The target is the FeS cluster biogenesis domain-containing protein from Nitrososphaera sp.

Target sequence: MVRITVSPDAARYLIRKMKRPNVIVYRDIFRAKRGSVFILRVRAADGREPGGQFEASDHAGVTVWVESEFLRRLAPGEGISIGLDRGLIKSLKVEMASERISALA

Starting binder: SKLFREAVKYYAKFMQAVDNNPNKSDRILAAKVAIAKIEKFLEAAKDKKTPEAKDQAKYSRQFLDIVKEELKEIEAQ

All the structures and effects described here are computed, and none has been confirmed by experiment.

## Design 1: K58

With K58→Y, predicted binding is essentially unaffected. The lysine, on the binder's third helix, rests against target A32, and the tyrosine keeps that contact while also reaching target R31. The extra surface brings no apparent benefit, so the starting binder remains the best design so far.

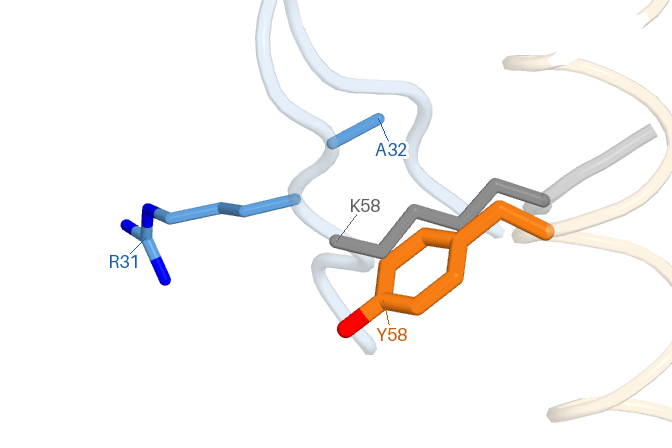
K58→Y beside target R31 and A32, with the old side chain gray, the new one orange and target residues blue. These views use one predicted model apiece and draw its polar contacts as dashes; the text goes by what most predictions agree on, which may be fewer bonds.

## Design 2: Q16, P51 and Y59

In silico, Q16→F + P51→E + Y59→L should lower affinity. Y59, on helix 3, lies along target F30, R31, A32, S36 and V37 and hydrogen-bonds to the backbone of G35 and S36. Leucine has no hydroxyl and reaches only F30 and V37. Binder F16 trades target K93 for A44 and S91, while E51 only grazes target R34.

The binder also shifts, and its D19 and N20 lose hydrogen bonds to target Y26 and V42. Losing the tyrosine is a plausible cause, though not an isolated one, and all three mutations are dropped.

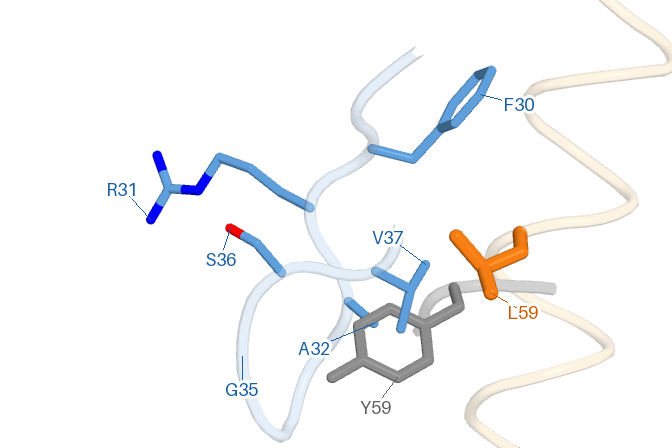
Y59→L with target F30, R31, A32, G35, S36 and V37.

## Design 3: Y11 and Y59

The binder carrying Y11→E + Y59→R is predicted to fall far short of the best design so far. It cannot be placed reliably, so there are no new contacts to read. Y11, on helix 1, normally covers target F30 and I39, and Y59 shares F30. Replacing both rings with charges probably leaves this hydrophobic patch without a suitable partner.

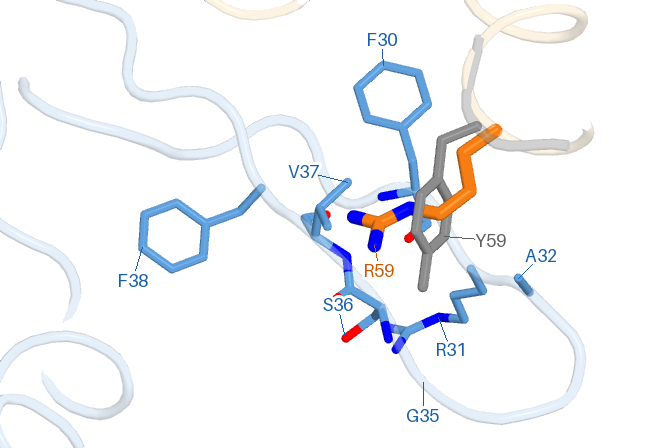
Y59→R overlaid on the earlier pose, with target F30, R31, A32 and G35 through F38.

## Design 4: A30

Following A30→L, the modelled complex is about equally stable. Neither side chain at this helix 2 position makes a consistent contact with the target, which fits the lack of effect. We stay with the starting binder.

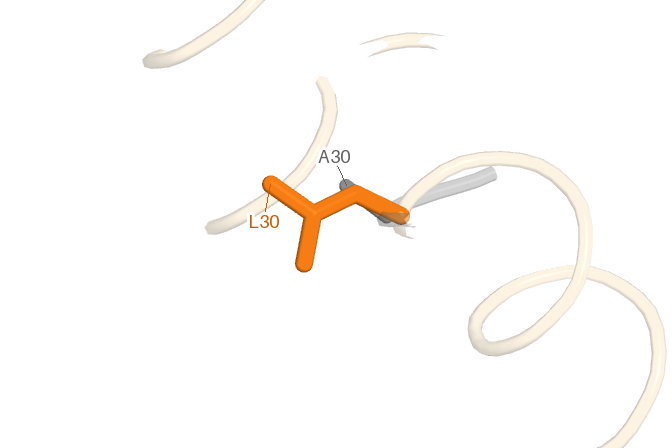
A30→L, with no target residue near enough to draw.

## Design 5: N20

With N20→L, predicted binding suffers badly. N20 sits in the loop after helix 1, hydrogen-bonding to the backbone of target V42 and leaning on L92. The leucine variant has no dependable placement and is discarded. Leucine is similar in size but lacks the amide, so I infer that this spot needs a polar partner for the target's backbone.

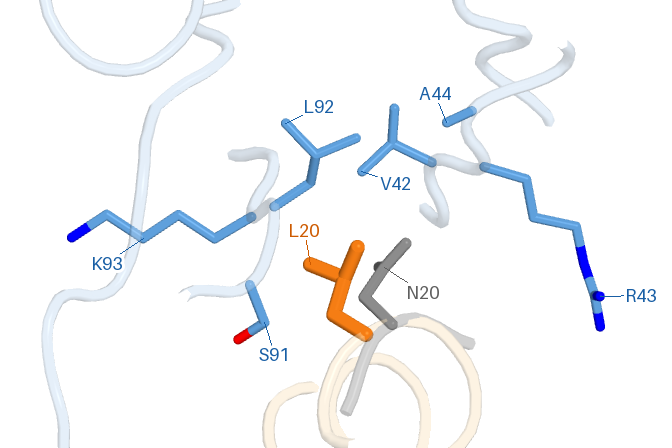
N20→L superimposed on the earlier pose, near target V42, R43, A44, S91, L92 and K93.

## Design 6: N23, K58 and F63

N23→W + K58→F + F63→W should, by calculation, lower affinity sharply. Beforehand, the binder's loop residue N23 skims target I89, K58 meets target A32, and F63 on helix 3 sits against target F30. Afterwards the binder's position is uncertain. Since position 58 has already tolerated a ring, I suspect the bulk of the tryptophans, but the three cannot be separated and none is kept.

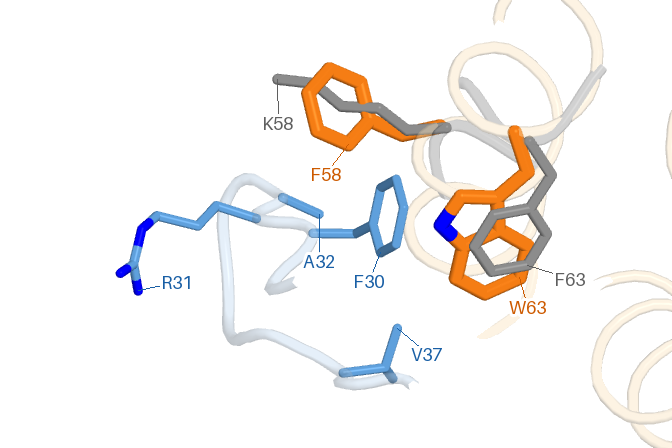
K58→F and F63→W laid over the earlier pose, with target F30, R31, A32 and V37.

## Design 7: K9, A30 and K58

The binder carrying K9→Y + A30→L + K58→E outperforms the best design so far in predicted binding, and replaces it. The contacts say little about why. On helix 1, Y9 just reaches target D85, where the lysine had no regular partner. L30 still makes no consistent contact, and E58 rests on target A32 as K58 did.

Removing two lysines and adding a glutamate may suit a surface bearing target R31, K33 and R34. A30→L alone was neutral, but the gain belongs to the set.

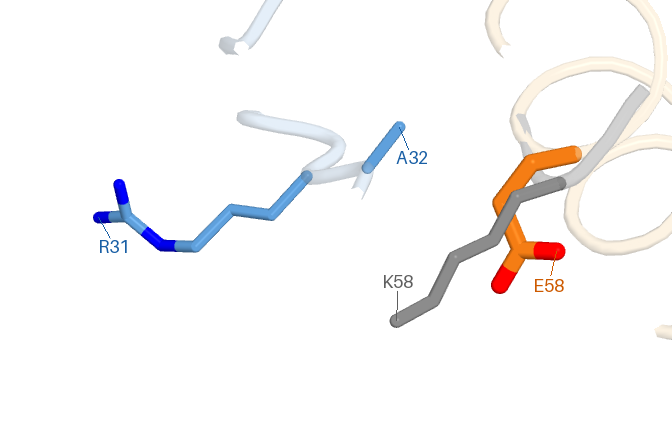
K58→E next to target R31 and A32.

## Design 8: K54 and S60

Following K54→E + S60→A, the complex is predicted to be more stable, and both are carried forward. K54, on helix 3, had no lasting target contact, whereas E54 forms a salt bridge with target R34, as does the neighbouring binder D55. Charge pairing is the natural reading. However, A60 could also contribute without touching the target, since alanine favors a helix more than serine does.

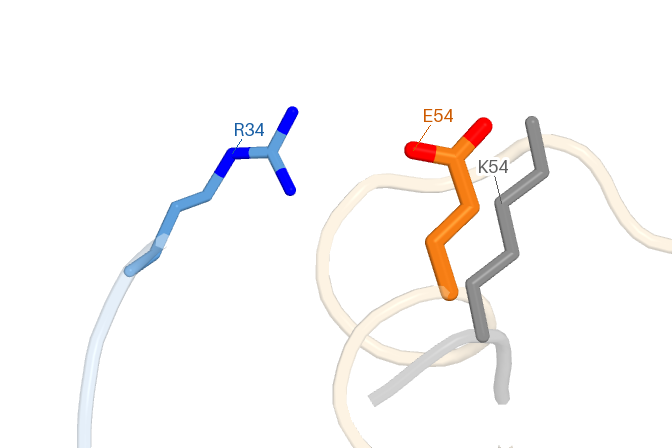
K54→E with target R34.

## Design 9: N21 and E58

With N21→I + E58→K, computed binding suffers, and neither is retained. Binder loop position 21 brushes target I89 and S91, adding only a glancing contact with K90 as isoleucine. K58 touches target A32 just as E58 did. Elsewhere, binder Y9 and K13 gain hydrogen bonds while Q16, N20 and D55 lose some packing. Restoring a positive charge near the target's basic residues may be the cost, although N21→I could share the blame.

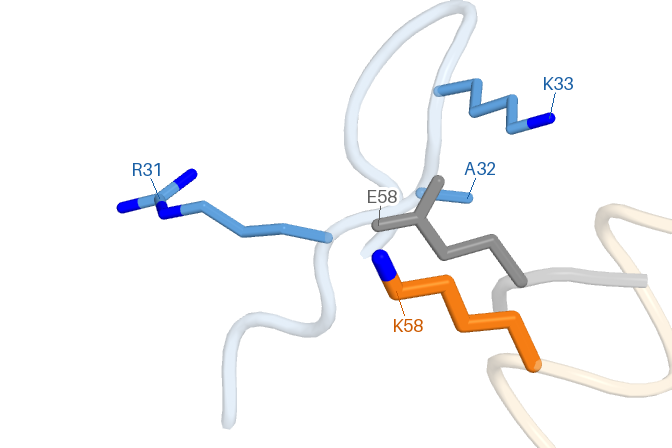
E58→K beside target R31, A32 and K33.

## Design 10: Q16

In silico, Q16→D should leave affinity about the same. The glutamine on helix 1 lies against target K93, while the shorter aspartate only skirts target R41, V42 and L92. Binder Y9 gains a hydrogen bond to target D85, but binder D19 loses its salt bridge to target R43. These shifts may roughly cancel, and Q16 stays.

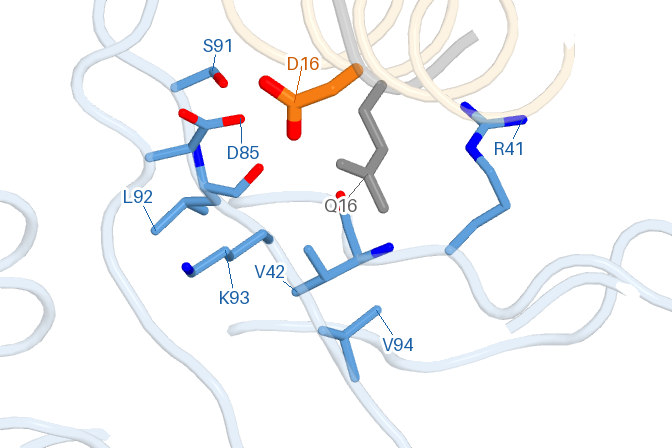
Q16→D among target R41, V42, D85, S91, L92, K93 and V94.

## Design 11: A12, E54 and D55

The binder carrying A12→L + E54→Q + D55→E underperforms the best design so far in the predictions. L12, on helix 1, makes fuller contact with target I39 than alanine did. On helix 3, though, neutral Q54 gives up the salt bridge to target R34, and E55 loses both the salt bridge and the backbone hydrogen bond that D55 made there. Releasing R34 from both acids may outweigh the added packing, or the leucine may itself fit poorly. The set is dropped.

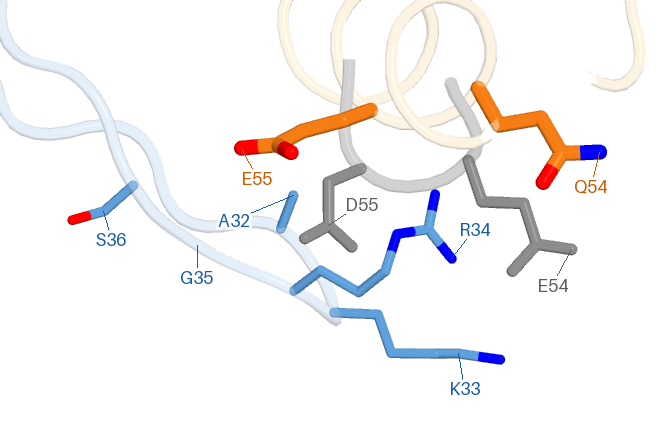
D55→E and E54→Q alongside target A32, K33, R34, G35 and S36.

## Design 12: Q16, N20 and Y59

Following Q16→E + N20→A + Y59→E, the modelled complex is far less stable, and no reliable arrangement emerges. Binder Q16 had contacted target K93, N20 had hydrogen-bonded to the backbone of target V42 and L92, and Y59 had covered the stretch around target F30 and V37. An acid at 16 was tolerated earlier, so the missing amide and ring are the likelier causes. None of these is kept.

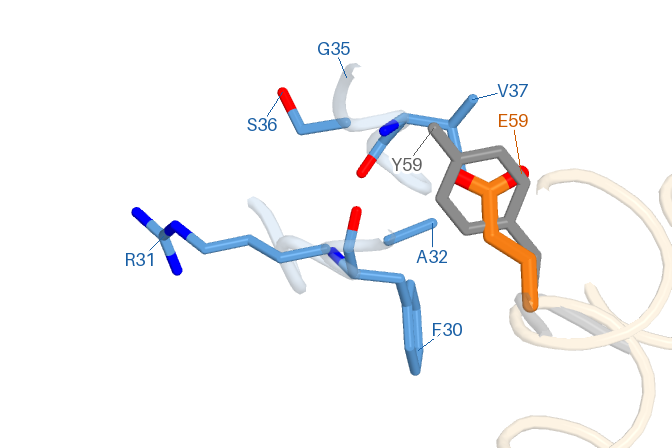
Y59→E mapped onto the earlier pose, with target F30, R31, A32, G35, S36 and V37.

## Design 13: D55

With D55→V, predicted binding improves, making this the best design so far. D55 had touched target A32 and held R34 through a salt bridge and a backbone hydrogen bond, yet valine makes no persistent target contact. The gains appear on helix 1, where binder F4 meets target L104 and Y9 hydrogen-bonds to target D85, while Q16, N20 and P51 lose some packing.

Freeing this end of helix 3 may let the binder settle better, though the local contacts do not explain the result. It also argues against blaming design 11 on the loss of D55's bonds alone.

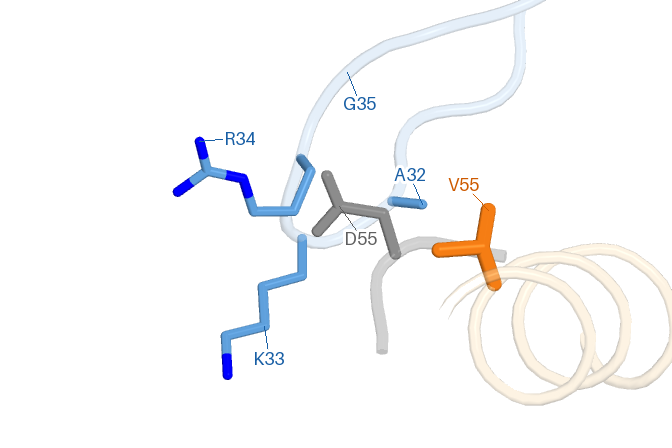
D55→V near target A32, K33, R34 and G35.

## Design 14: A12, V33 and Q62

In silico, A12→E + V33→L + Q62→G should greatly lower affinity. Binder A12 lies just within reach of target I39, V33 on helix 2 grazes target L88, and Q62 on helix 3 hydrogen-bonds to the backbone of target R31. The variant cannot be positioned with confidence and is set aside. A charge beside I39 could hurt, as could a glycine that removes a hydrogen bond and loosens the helix.

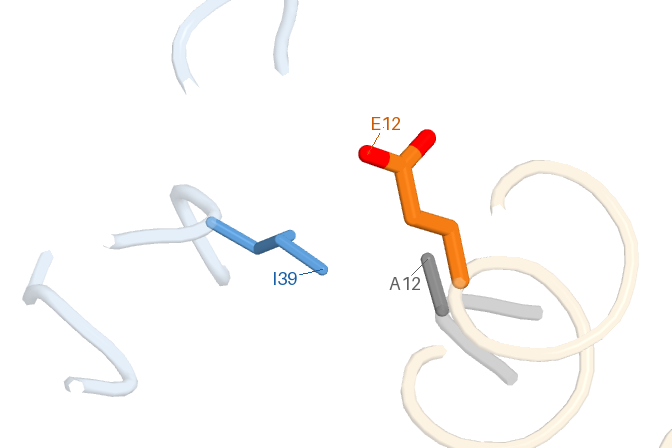
A12→E beside target I39.

## Design 15: F63

The binder carrying F63→L is expected to bind far more weakly than the best design so far. By now F63 contacts target F30, I39 and L104, and with leucine no trustworthy placement is found. Hydrophobicity alone seems insufficient: the site probably needs the reach and flat shape of the phenyl ring, which we keep.

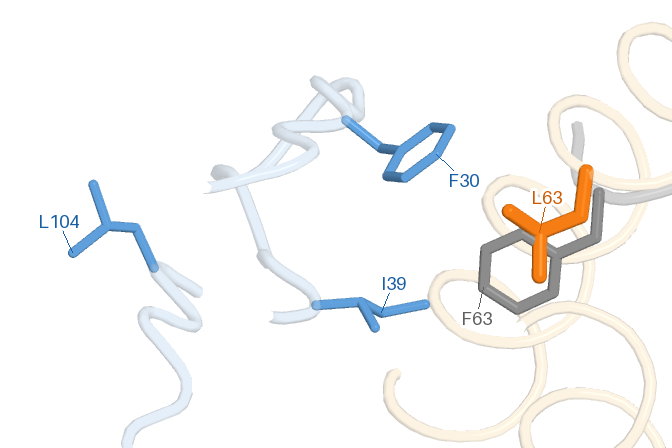
F63→L with target F30, I39 and L104.

## Design 16: D26 and L29

Following D26→V + L29→R, the complex is predicted to be much less stable. On helix 2, D26 rests against target I89 and L29 lightly touches it, whereas both replacements merely brush target L88. Binder Q16 gains a hydrogen bond to target D85, but Y9 loses its own, and Y11 loses one to target D28. Disturbing helix 2 at this hydrophobic loop seems to unseat helix 1 too, so neither mutation is adopted.

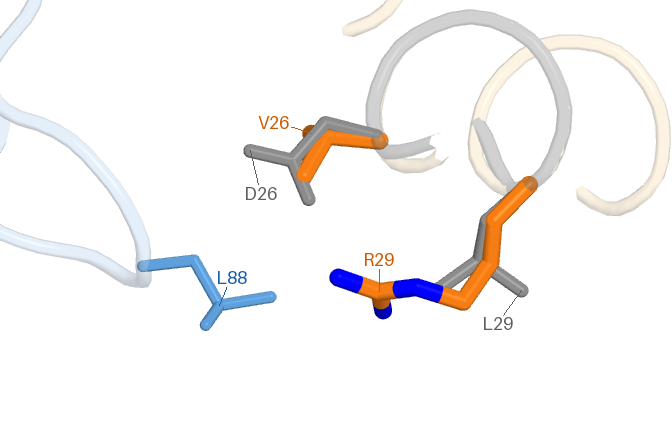
D26→V and L29→R near target L88, with the old binder laid onto the new pose.

## Design 17: D19 and N20

With D19→W + N20→L, computed binding suffers severely, and the binder has no well-defined position. D19, at the end of helix 1, forms salt bridges with target R41 and R43 and a hydrogen bond with Y26. N20 bonds to the backbone of target V42 and A44. Tryptophan and leucine cannot reproduce this network, and both are dropped. Because N20→L was already very damaging alone, the separate cost of D19→W is unknown.

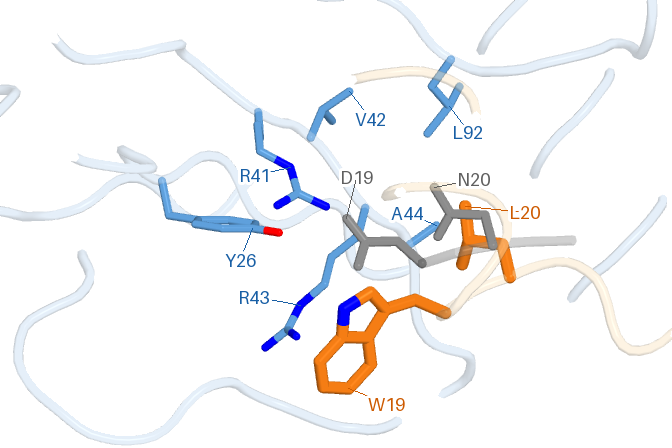
D19→W and N20→L with target Y26, R41, V42, R43, A44 and L92.

## Design 18: L30

In silico, L30→W should lower affinity substantially. Binder L30 has by now come to lie against target L88 and I89, but tryptophan holds neither. Binder Y9 and K13 also lose contacts with target D85, as Q16 picks up a hydrogen bond there. Alanine and leucine were both acceptable earlier, so the indole is probably too bulky, and L30 stays.

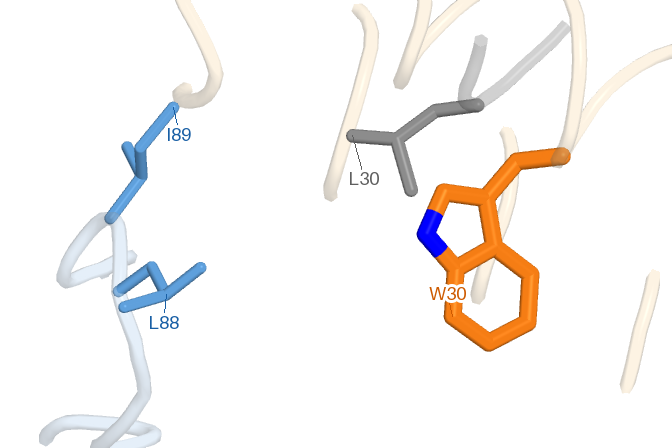
L30→W next to target L88 and I89.

## What the target wants

The best design overall is design 13, carrying K9→Y + A30→L + K54→E + D55→V + K58→E + S60→A. It has a confidently modelled interface and is predicted to bind far better than the starting binder.

Final binder: SKLFREAVYYYAKFMQAVDNNPNKSDRILLAKVAIAKIEKFLEAAKDKKTPEAEVQAEYARQFLDIVKEELKEIEAQ

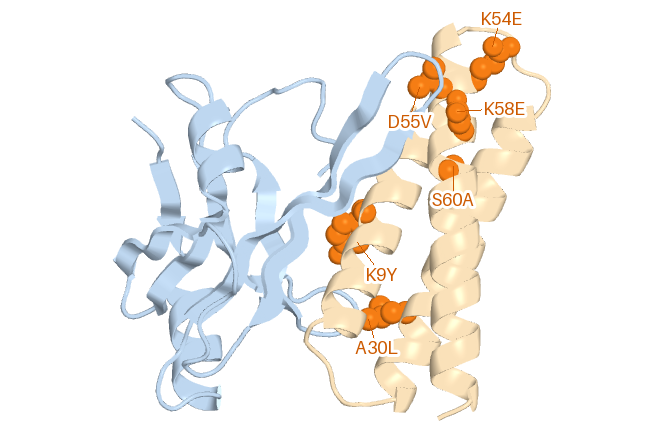
The final complex, with the target pale blue, the binder pale orange and side chains that differ from the start as orange spheres.

The predictions favor an aromatic core of binder Y11, Y59 and F63 around target F30, V37 and I39, flanked by binder I66, with F4 and V8 against target L104. The evidence is cleanest for F63, since Y11 and Y59 were changed only in combinations.

They also favor polar anchors: an amide at binder 20 for the backbone of target V42 and A44, and an acid at 19 for target R41 and R43. In the final model, binder Y9 and K13 engage target D85, Q62 bonds to the backbone of target R31, and D26 and a moderately sized L30 meet the target's L88–I89 loop.

Near target R31 through R34, the favored designs have glutamate rather than lysine at binder 54 and 58, though neither change was isolated and E54's salt bridge is not a feature of the final model. Valine is preferred to aspartate at 55 despite the contacts it gives up. The changes to avoid, on these predictions, are shrinking or charging the core rings, replacing N20 with a nonpolar residue, and putting tryptophan or arginine beside target L88 and I89.